The target is bacterial holo-[acyl-carrier-protein] synthase.

Target sequence: MVVGVGIDICENDRISEMLGKYKERFLNRVFTPEEVSYCLKKKDPIPHLAARFAVKEAFIKALGMRRDLTISYRDVGLKGSEGKKDIHVTGKLAEMLETKTVSSVHFSISHARDYSNACVILERG

Starting nanobody, numbered sequentially along the chain: QVQLQESGGGLVQAGGSLRLSCAASGSTEGWNALTWYRQAPGKQREWVATMRSGGVLAYASSVEGRFTLSRDNAKNTVYLQMNSLKPEDTAVYYCNLKIGRDQYWGQGTQVTVSS

Predicted starting complex, target first:
């Protein structure tokens, strides 16, 4: 049974603007060290950062939650090896998955020249 | 029928590392989640980490950054890499596999972290 769906689309230019204005402060506040390391190895990091931001937003929306002082974008992030990426979750977001008895989570990401997006689906039983 | 076997527990000094294994025998097709729990003497069972089908891994705040889940599909085994261990991590660790409405439990493996 599907118990949550989240989708987010992120303009790559908004990520570029935030990075230019706030630099490392933006990266460290929004992304995990693993996400930063992965994305900065890319020739153009911006679409990859935007996709990860979209994952965070989509995940939070799927849980029916809003980011606030108790929830950090760093509490959810992508991590993984070649050809296999997983969402790693901790904090209140991870607790909510347990509280809602979510048994399965599915996600997909995509990015193009101007946009990146993510979809997250939560299932119970 | 699925049977789970934990291994890799033991005695380790604080700051050390251990890797727990949860090996499944039988078909795990249609699996939803594999979860590690731990139980210290006189305490209730505590959720540690869950690997969900679809590629989402969740960690309790007390272990985040120190414990990492991984999977070897060829061996039908899920691992819990435990780094920077603390005496508070001392417990019997259990794995639980959920397939649809069914749940399967291993027998547990003891982890003891000395100061």
């Amino acid at each position: 049974m599907v118990v949550g769906v989240g989708i987010d689309i992120c303009e790559n230019d908004r990520i570029s603007e935030m990075l230019g204005k706030y630099k490392e402060r933006f990266l460290n506040r929004v992304f995990t060290p693993e996400e930063v390391s992965y994305c900065l190895k890319k020739k153009d990091p911006i679409p990859h950062l935007a996709a990860r931001f979209a994952v965070k937003e989509a995940f939070i929306k799927a849980l029916g939650m809003r980011r606030d002082l108790t929830i950090s974008y760093r509490d959810v992030g992508l991590k993984g090896s070649e050809g296999k990426k997983d969402i790693h979750v901790t904090g209140k977001l991870a607790e909510m998955l347990e509280t809602k008895t979510v048994s399965s989570v599915h996600f997909s990401i995509s990015h193009a020249r101007d946009y990146s997006n993510a979809c997250v689906i939560l299932e119970r039983g | 029928q699925v049977q789970l076997q934990e291994s890799g527990g033991g005695l380790v000094q604080a700051g050390g590392s251990l890797r727990l294994s949860c090996a499944a025998s039988g078909s795990t097709e249609g699996w939803n989640a594999l979860t590690w729990y731990r139980q210290a003497p006189g305490k209730q069972r505590e959720w540690v980490a869950t690997m969900r089908s679809g590629g989402v891994l969740a960690y309790a705040s007390s272990v985040e950054g120190r414990f990492t889940l991984s999977r070897d599909n060829a061996k039908n085994t899920v691992y819990l890499q435990m780094n920077s261990l603390k005496p508070e991590d001392t417990a019997v660790y259990y794995c639980n596999l959920k397939i649809g409405r069914d749940q399967y439990w291993g027998q547990g493996t003891q982890v003891t972290v000395s100061s």

All structures and binding effects here were inferred by computation, not observed in experiments.

The first step was G54R, and the complex was predicted to form less readily. The binder's G54, in CDR2, had only grazed V105, H106 and F107 on a target strand. Arginine put a long, charged side chain where there had been none, but the variant could not be placed reliably, so the contacts offered no explanation. The starting design remained the parent, the best design so far.

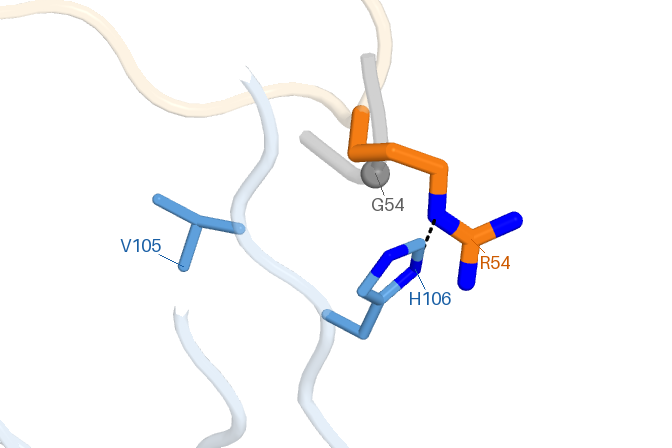
G54R beside target V105 and H106, with the old side chain in gray, the new one in orange and target residues in blue. Dashes in these pictures mark polar contacts in a single prediction; the text goes by what most predictions agree on, which may be fewer bonds.

Next came A58S, and its predicted effect on binding was favorable. The CDR2 alanine had rested against A94 on a target helix. Serine kept that contact and also reached the target's V89, perhaps filling the space between helix and strand a little better while staying small. A58S was carried forward.

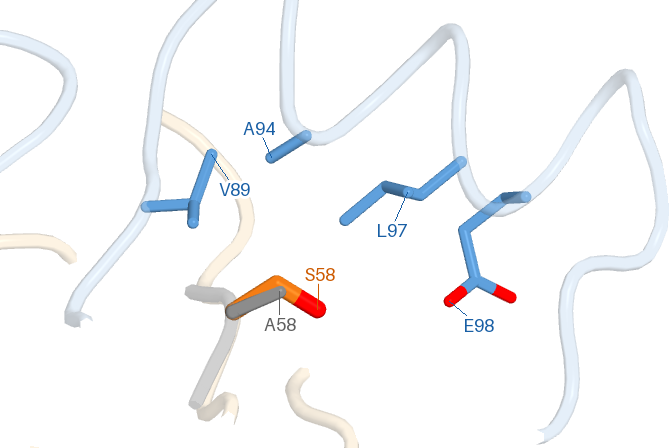
A58S with target V89, A94, L97 and E98.

Here was the forecast for T50Y+G55E: it bound far worse, and was dropped. In the parent's CDR2, T50 hydrogen-bonded to the target's E98, and G55 paired backbone to backbone with the target's I87. No reliable complex emerged for the variant. Tyrosine may have been too bulky, or glutamate may have disturbed the pairing or been repelled by the target's nearby D86.

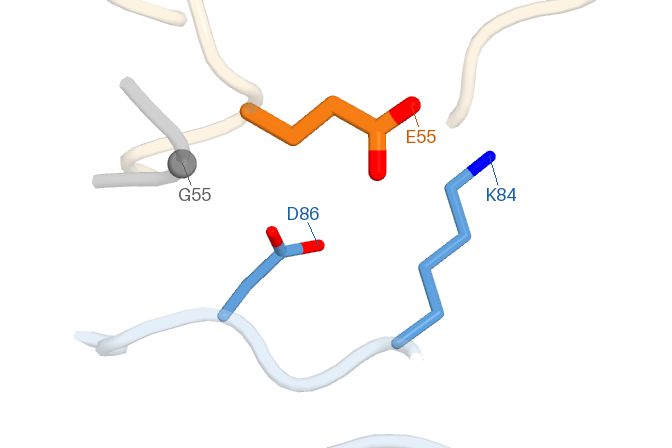
G55E near target K84 and D86, with the variant laid onto the parent's pose.

With A33T+V56Q, binding would probably have been severely compromised. A33 in CDR1 only brushed the target's S103, whereas V56 in CDR2 nestled against the target's F59, I87 and V105. Putting a polar amide into that hydrophobic patch was a plausible cost, but the variant's position was uncertain and neither edit was tested alone. The parent stayed.

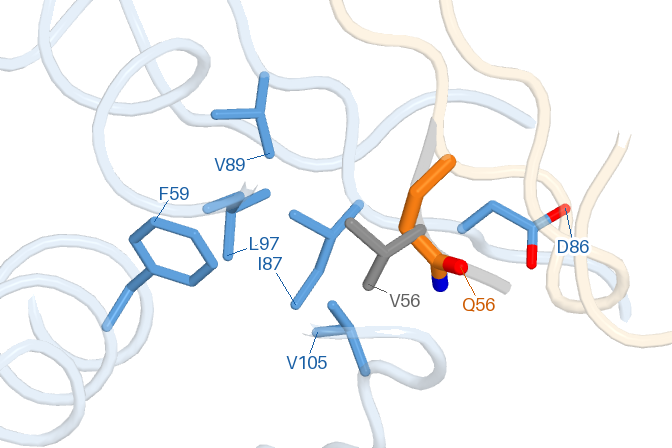
V56Q among target F59, D86, I87, V89, L97 and V105.

As for N32Y+G54R, the binder ended up far worse in the prediction. N32 in CDR1 had touched the target's S103 and hydrogen-bonded to its S104, a bond that a much larger tyrosine might not reproduce. The arginine had already fared poorly in the starting design. With no trustworthy arrangement to inspect, the blame could not be divided, and both edits were discarded.

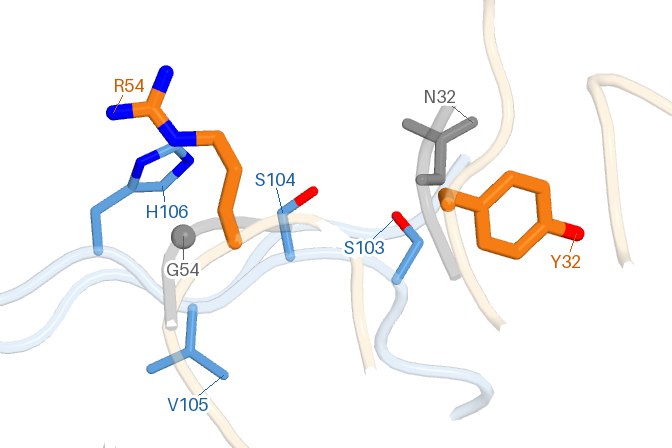
N32Y+G54R along target S103, S104, V105 and H106.

When the binder took on N32I+G55M, the complex was expected to form far less readily. Isoleucine had no polar group to maintain the bond to the target's S104. Methionine replaced the glycine paired with the target's I87, and glycine can adopt backbone shapes that other residues find costly. Either might have mattered, but no dependable structure resulted, and the parent was kept.

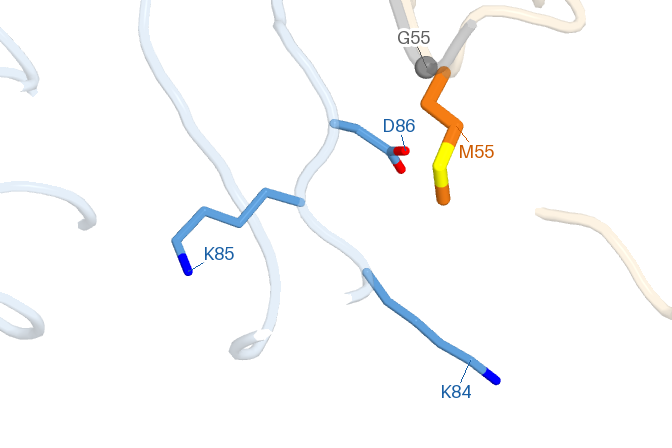
G55M near target K84, K85 and D86.

The following step was N32K+L57M, and its computed effect was about neutral. Lysine still lay against the target's S103 but lost the bond to S104. In CDR2, methionine preserved leucine's backbone pairing with the target's I87 and V89 and its contact with H88, and also reached D86. The binder's Y59 traded a backbone hydrogen bond to the target's T90 for simple contact. Gains and losses may have cancelled, and the parent did not change.

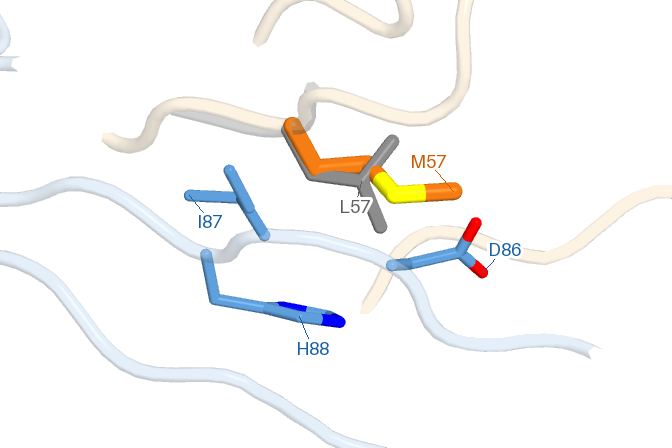
L57M with target D86, I87 and H88.

G54R then came up alone again, now on the A58S parent, and the prediction was that it bound worse. This time there was a structure to read. Where glycine had hardly reached the target, arginine lay against V105 and H106 and hydrogen-bonded to H106, while the binder's V56 picked up the target's F107. These added contacts did not explain the decline, and the edit was set aside.

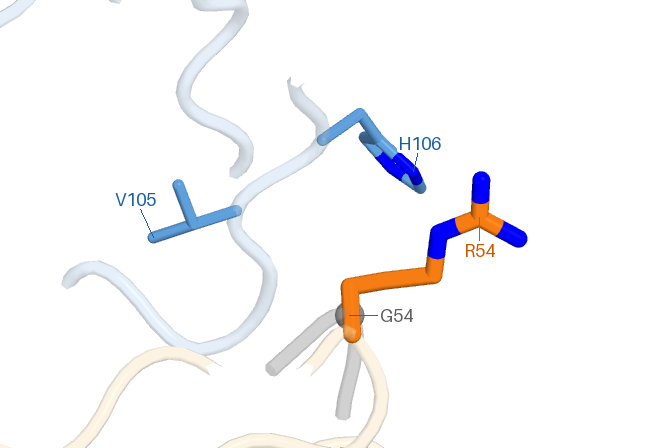
G54R with target V105 and H106.

Had S53Y+G55Y been adopted, binding would probably have been badly impaired. The parent's S53, in CDR2, hydrogen-bonded to the target's S104 and paired with the backbone of V105, while G55 paired with I87. This stretch of the loop therefore bridged target strands at close range. Large rings may not have fitted there, though the variant gave no clear binding geometry to check.

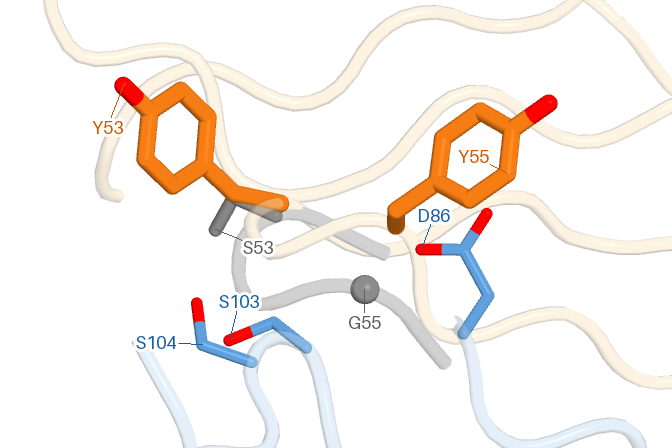
S53Y+G55Y near target D86, S103 and S104, with the variant laid onto the parent's pose.

As for R52K, predicted binding ended up far worse, and the edit was dropped. In CDR2, R52 had formed a salt bridge with the target's E98, hydrogen-bonded to the backbone of V102 and leaned on L97 and S103. Lysine kept the charge, yet the variant found no convincing placement. Positive charge alone was apparently not enough, perhaps because lysine lacks arginine's broad, flat tip.

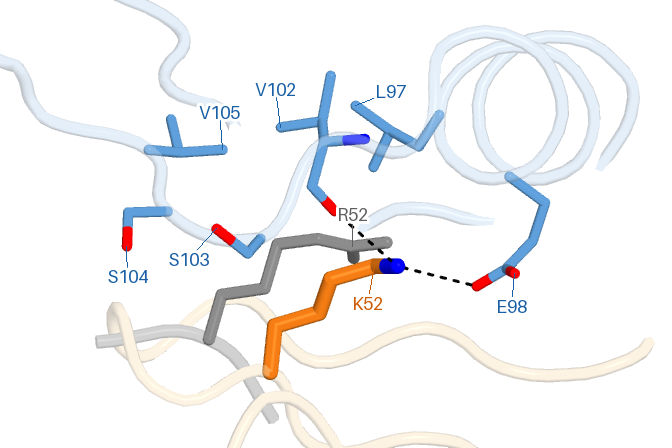
R52K with target L97, E98 and V102 through V105.

With G100F, the complex was predicted to form far less readily. The binder's G100, in CDR3, only skimmed G125 at the end of the target chain. So slight a contact explained little, and the variant's structure was unreliable. The loop may have needed glycine's flexibility or lacked room for a ring. The glycine stayed.

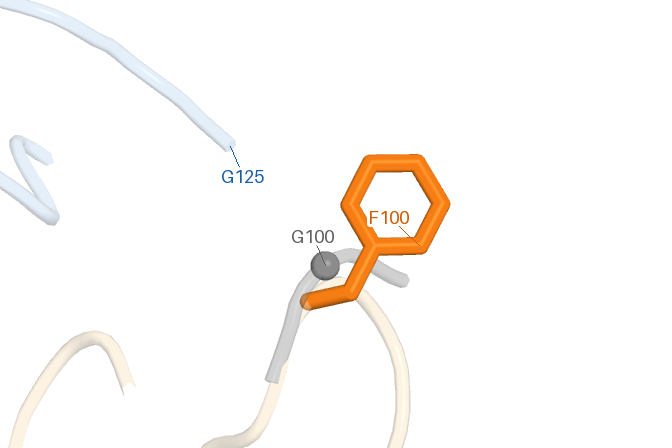
G100F beside target G125.

Next was R52F, and its predicted effect was strongly favorable. Phenylalanine gave up arginine's salt bridge to the target's E98 and its bond to V102, and instead lay along V102, S103, S104 and V105. The interface shifted around it. The binder's V56 exchanged I87 for F107, and Y59 came to rest against T90, while T50 lost its bond to E98 and N32 its contact with S103. Taken with the lysine result, this suggested that a flat side chain covering the strand mattered more than charge. R52F joined the parent.

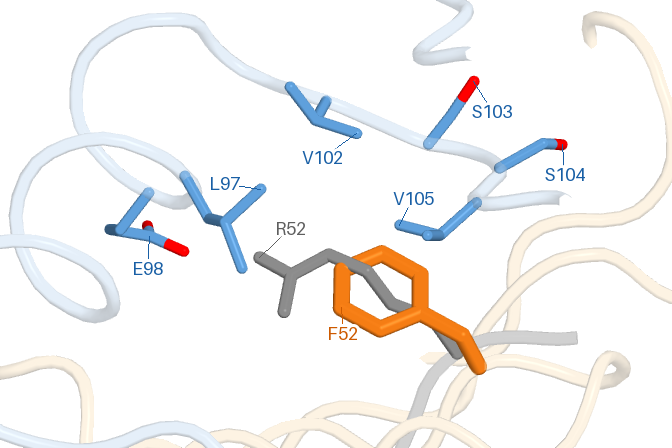
R52F with target L97, E98 and V102 through V105.

The forecast for T50S+F52M was that it bound far worse. The binder's T50 now barely reached the target's E98, and serine removed only a methyl group. Methionine kept position 52 hydrophobic but exchanged the rigid ring for a flexible chain. That fitted a preference for a flat shape, although the paired edit and the lack of a credible complex left it unproven. Neither edit was kept.

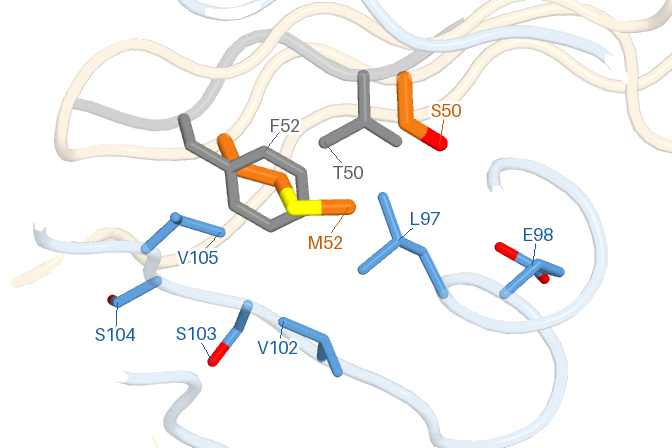
T50S+F52M near target L97, E98 and V102 through V105.

If V56L+S58F had gone in, binding would probably have suffered greatly. The parent's V56 sat against the target's F59, V105 and F107, and S58 now lightly touched V89, A94 and L97. Both edits added bulk on either side of the backbone pairing at position 57, which may have pushed the chains apart. The variant could not be positioned with any certainty, and the parent stood.

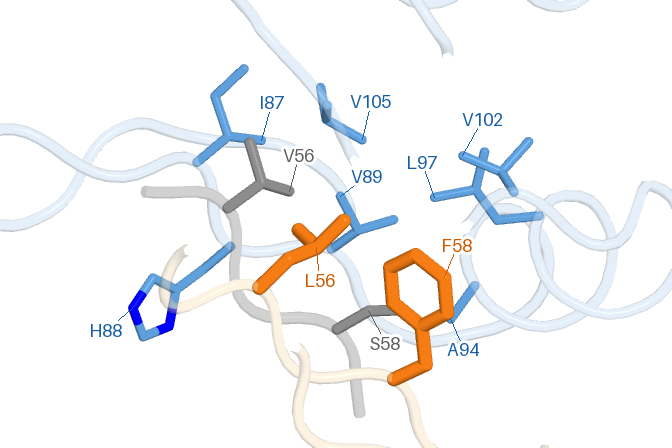
V56L+S58F among target I87, H88, V89, A94, L97, V102 and V105.

As for N32K+L57F, the binder ended up with better predicted binding. Lysine gave up asparagine's bond to the target's S104, but touched S103 and hydrogen-bonded to the backbone of G125. Phenylalanine retained leucine's contacts with the target's D86 and H88 and its pairing with I87 and V89. Lysine's reach and the ring's broader surface could each have helped, but neither was isolated. Both were carried forward.

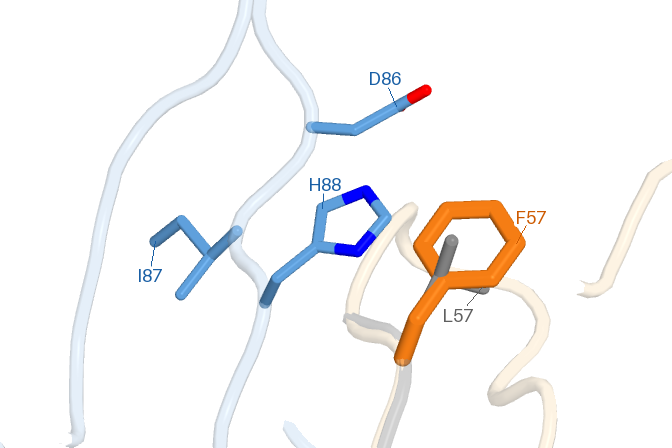
L57F with target D86, I87 and H88.

When the binder underwent S58N, the complex was expected to form less readily. Serine had made only glancing contact, whereas asparagine pressed against the target's A94 and L97 and hydrogen-bonded to the A94 backbone. The framework residue W47 gained a bond to the target's E98, while the binder's Y59 lost contact with T90. A larger polar group may have been costly in this mostly hydrophobic space despite the new bonds. Serine was retained.

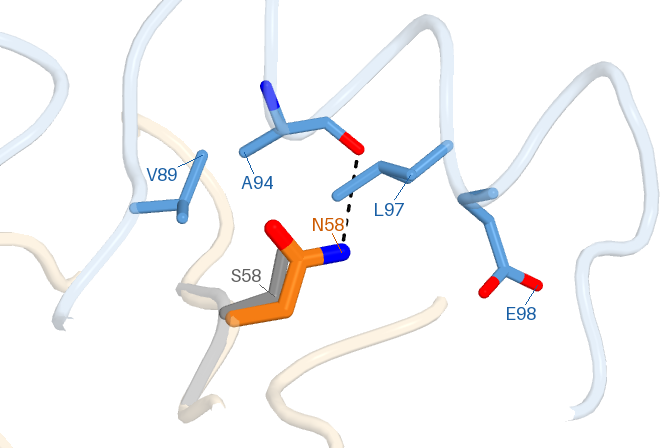
S58N with target V89, A94, L97 and E98.

Then came F57Y+S58N, whose computed effect was unfavorable. Tyrosine made the same contacts as phenylalanine, with no new hydrogen bond from its hydroxyl. Asparagine again bonded to the target's A94, with the same changes at the binder's W47 and Y59. Since S58N had been detrimental alone, it could account for this result, and tyrosine evidently did not rescue it. The parent was unchanged.

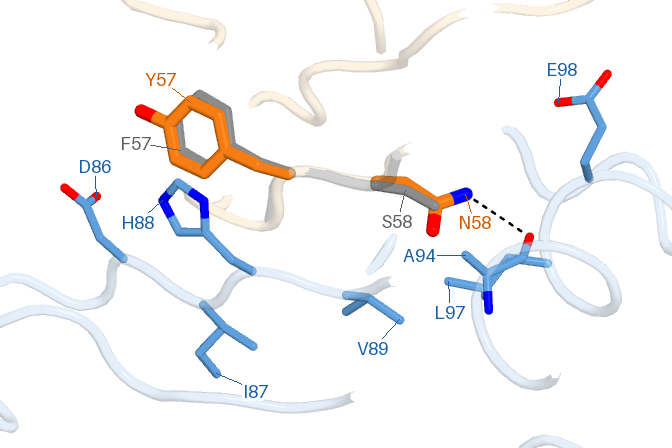
F57Y+S58N with target D86 through V89, A94, L97 and E98.

Here was the prediction for G54R+Y59T: it bound better. Arginine replaced glycine's faint contacts by lying against the target's H106 and hydrogen-bonding to it. In CDR2, threonine shed tyrosine's contacts with the target's H88 and T90, kept the pairing with V89 and added a backbone hydrogen bond to T90. In the framework, Y37 gained a bond to the target's E98 and S61 to the backbone of G91, while V56 lost touch with the target's F59. The smaller threonine may have let the framework settle closer. G54R had hurt in earlier parents and Y59T was never tried alone, so the credit belonged to the pair in this setting. Both were kept.

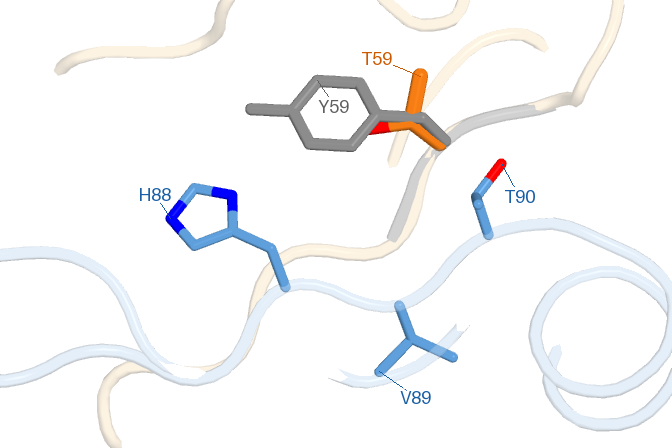
Y59T with target H88, V89 and T90.

With S58R, binding would probably have been heavily compromised. Serine had fitted loosely beside the target's V89, A94 and L97, and the arginine variant yielded no dependable complex. As with asparagine, the likely trouble was a larger polar group in a small hydrophobic space, here with a charge added. The edit was discarded.

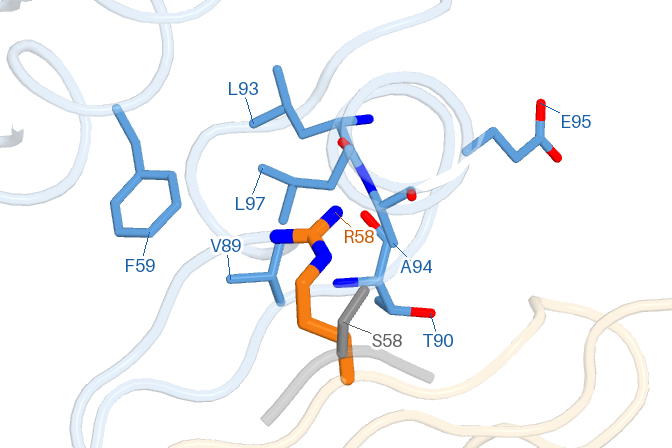
S58R near target F59, V89, T90, L93, A94, E95 and L97, with the variant laid onto the parent's pose.

The best design overall carried N32K+F52 through the edits N32K+R52F+G54R+L57F+A58S+Y59T. It was predicted to bind far better than the start, with a confidently modelled interface.

Final sequence: QVQLQESGGGLVQAGGSLRLSCAASGSTEGWKALTWYRQAPGKQREWVATMFSRGVFSTASSVEGRFTLSRDNAKNTVYLQMNSLKPEDTAVYYCNLKIGRDQYWGQGTQVTVSS

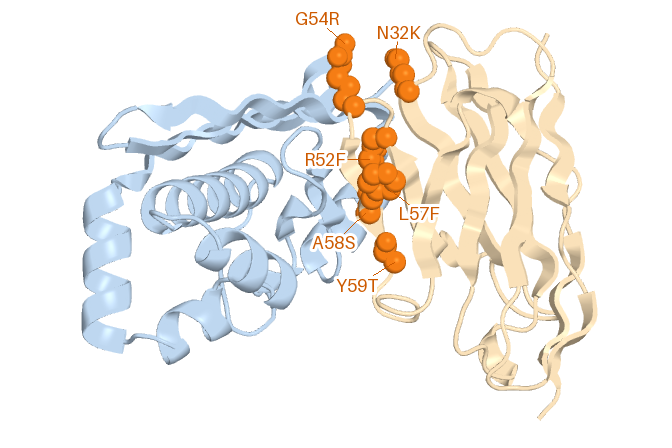
The whole final complex, with the target in pale blue, the binder in pale orange and side chains that differ from the start as orange spheres.

For this target, the predictions favored an interface carried mainly by CDR2. The binder's G55, F57 and T59 paired backbone to backbone with the target strand at I87 and V89. A flat aromatic at 52 covered the target's V102 through V105 and gave the largest step forward. A compact hydrophobic valine at 56 met V105 and F107, the ring at 57 lay over D86 and H88, and a small serine suited 58.

Around that core, the favored design used polar side chains: K32 reached the target's G125, R54 its H106, and the framework's Y37 and S61 its E98 and G91, with W47 resting against the helix. K32 was favored only together with F57, and R54 only together with T59.

The predictions argued against lysine at 52, anything larger than serine at 58 and phenylalanine at 100. Replacing G55 or V56, or enlarging T50 or S53, also went badly, though only in combination with other edits. Throughout, a close fit along the target's strands seemed to count for more than an extra hydrogen bond or salt bridge.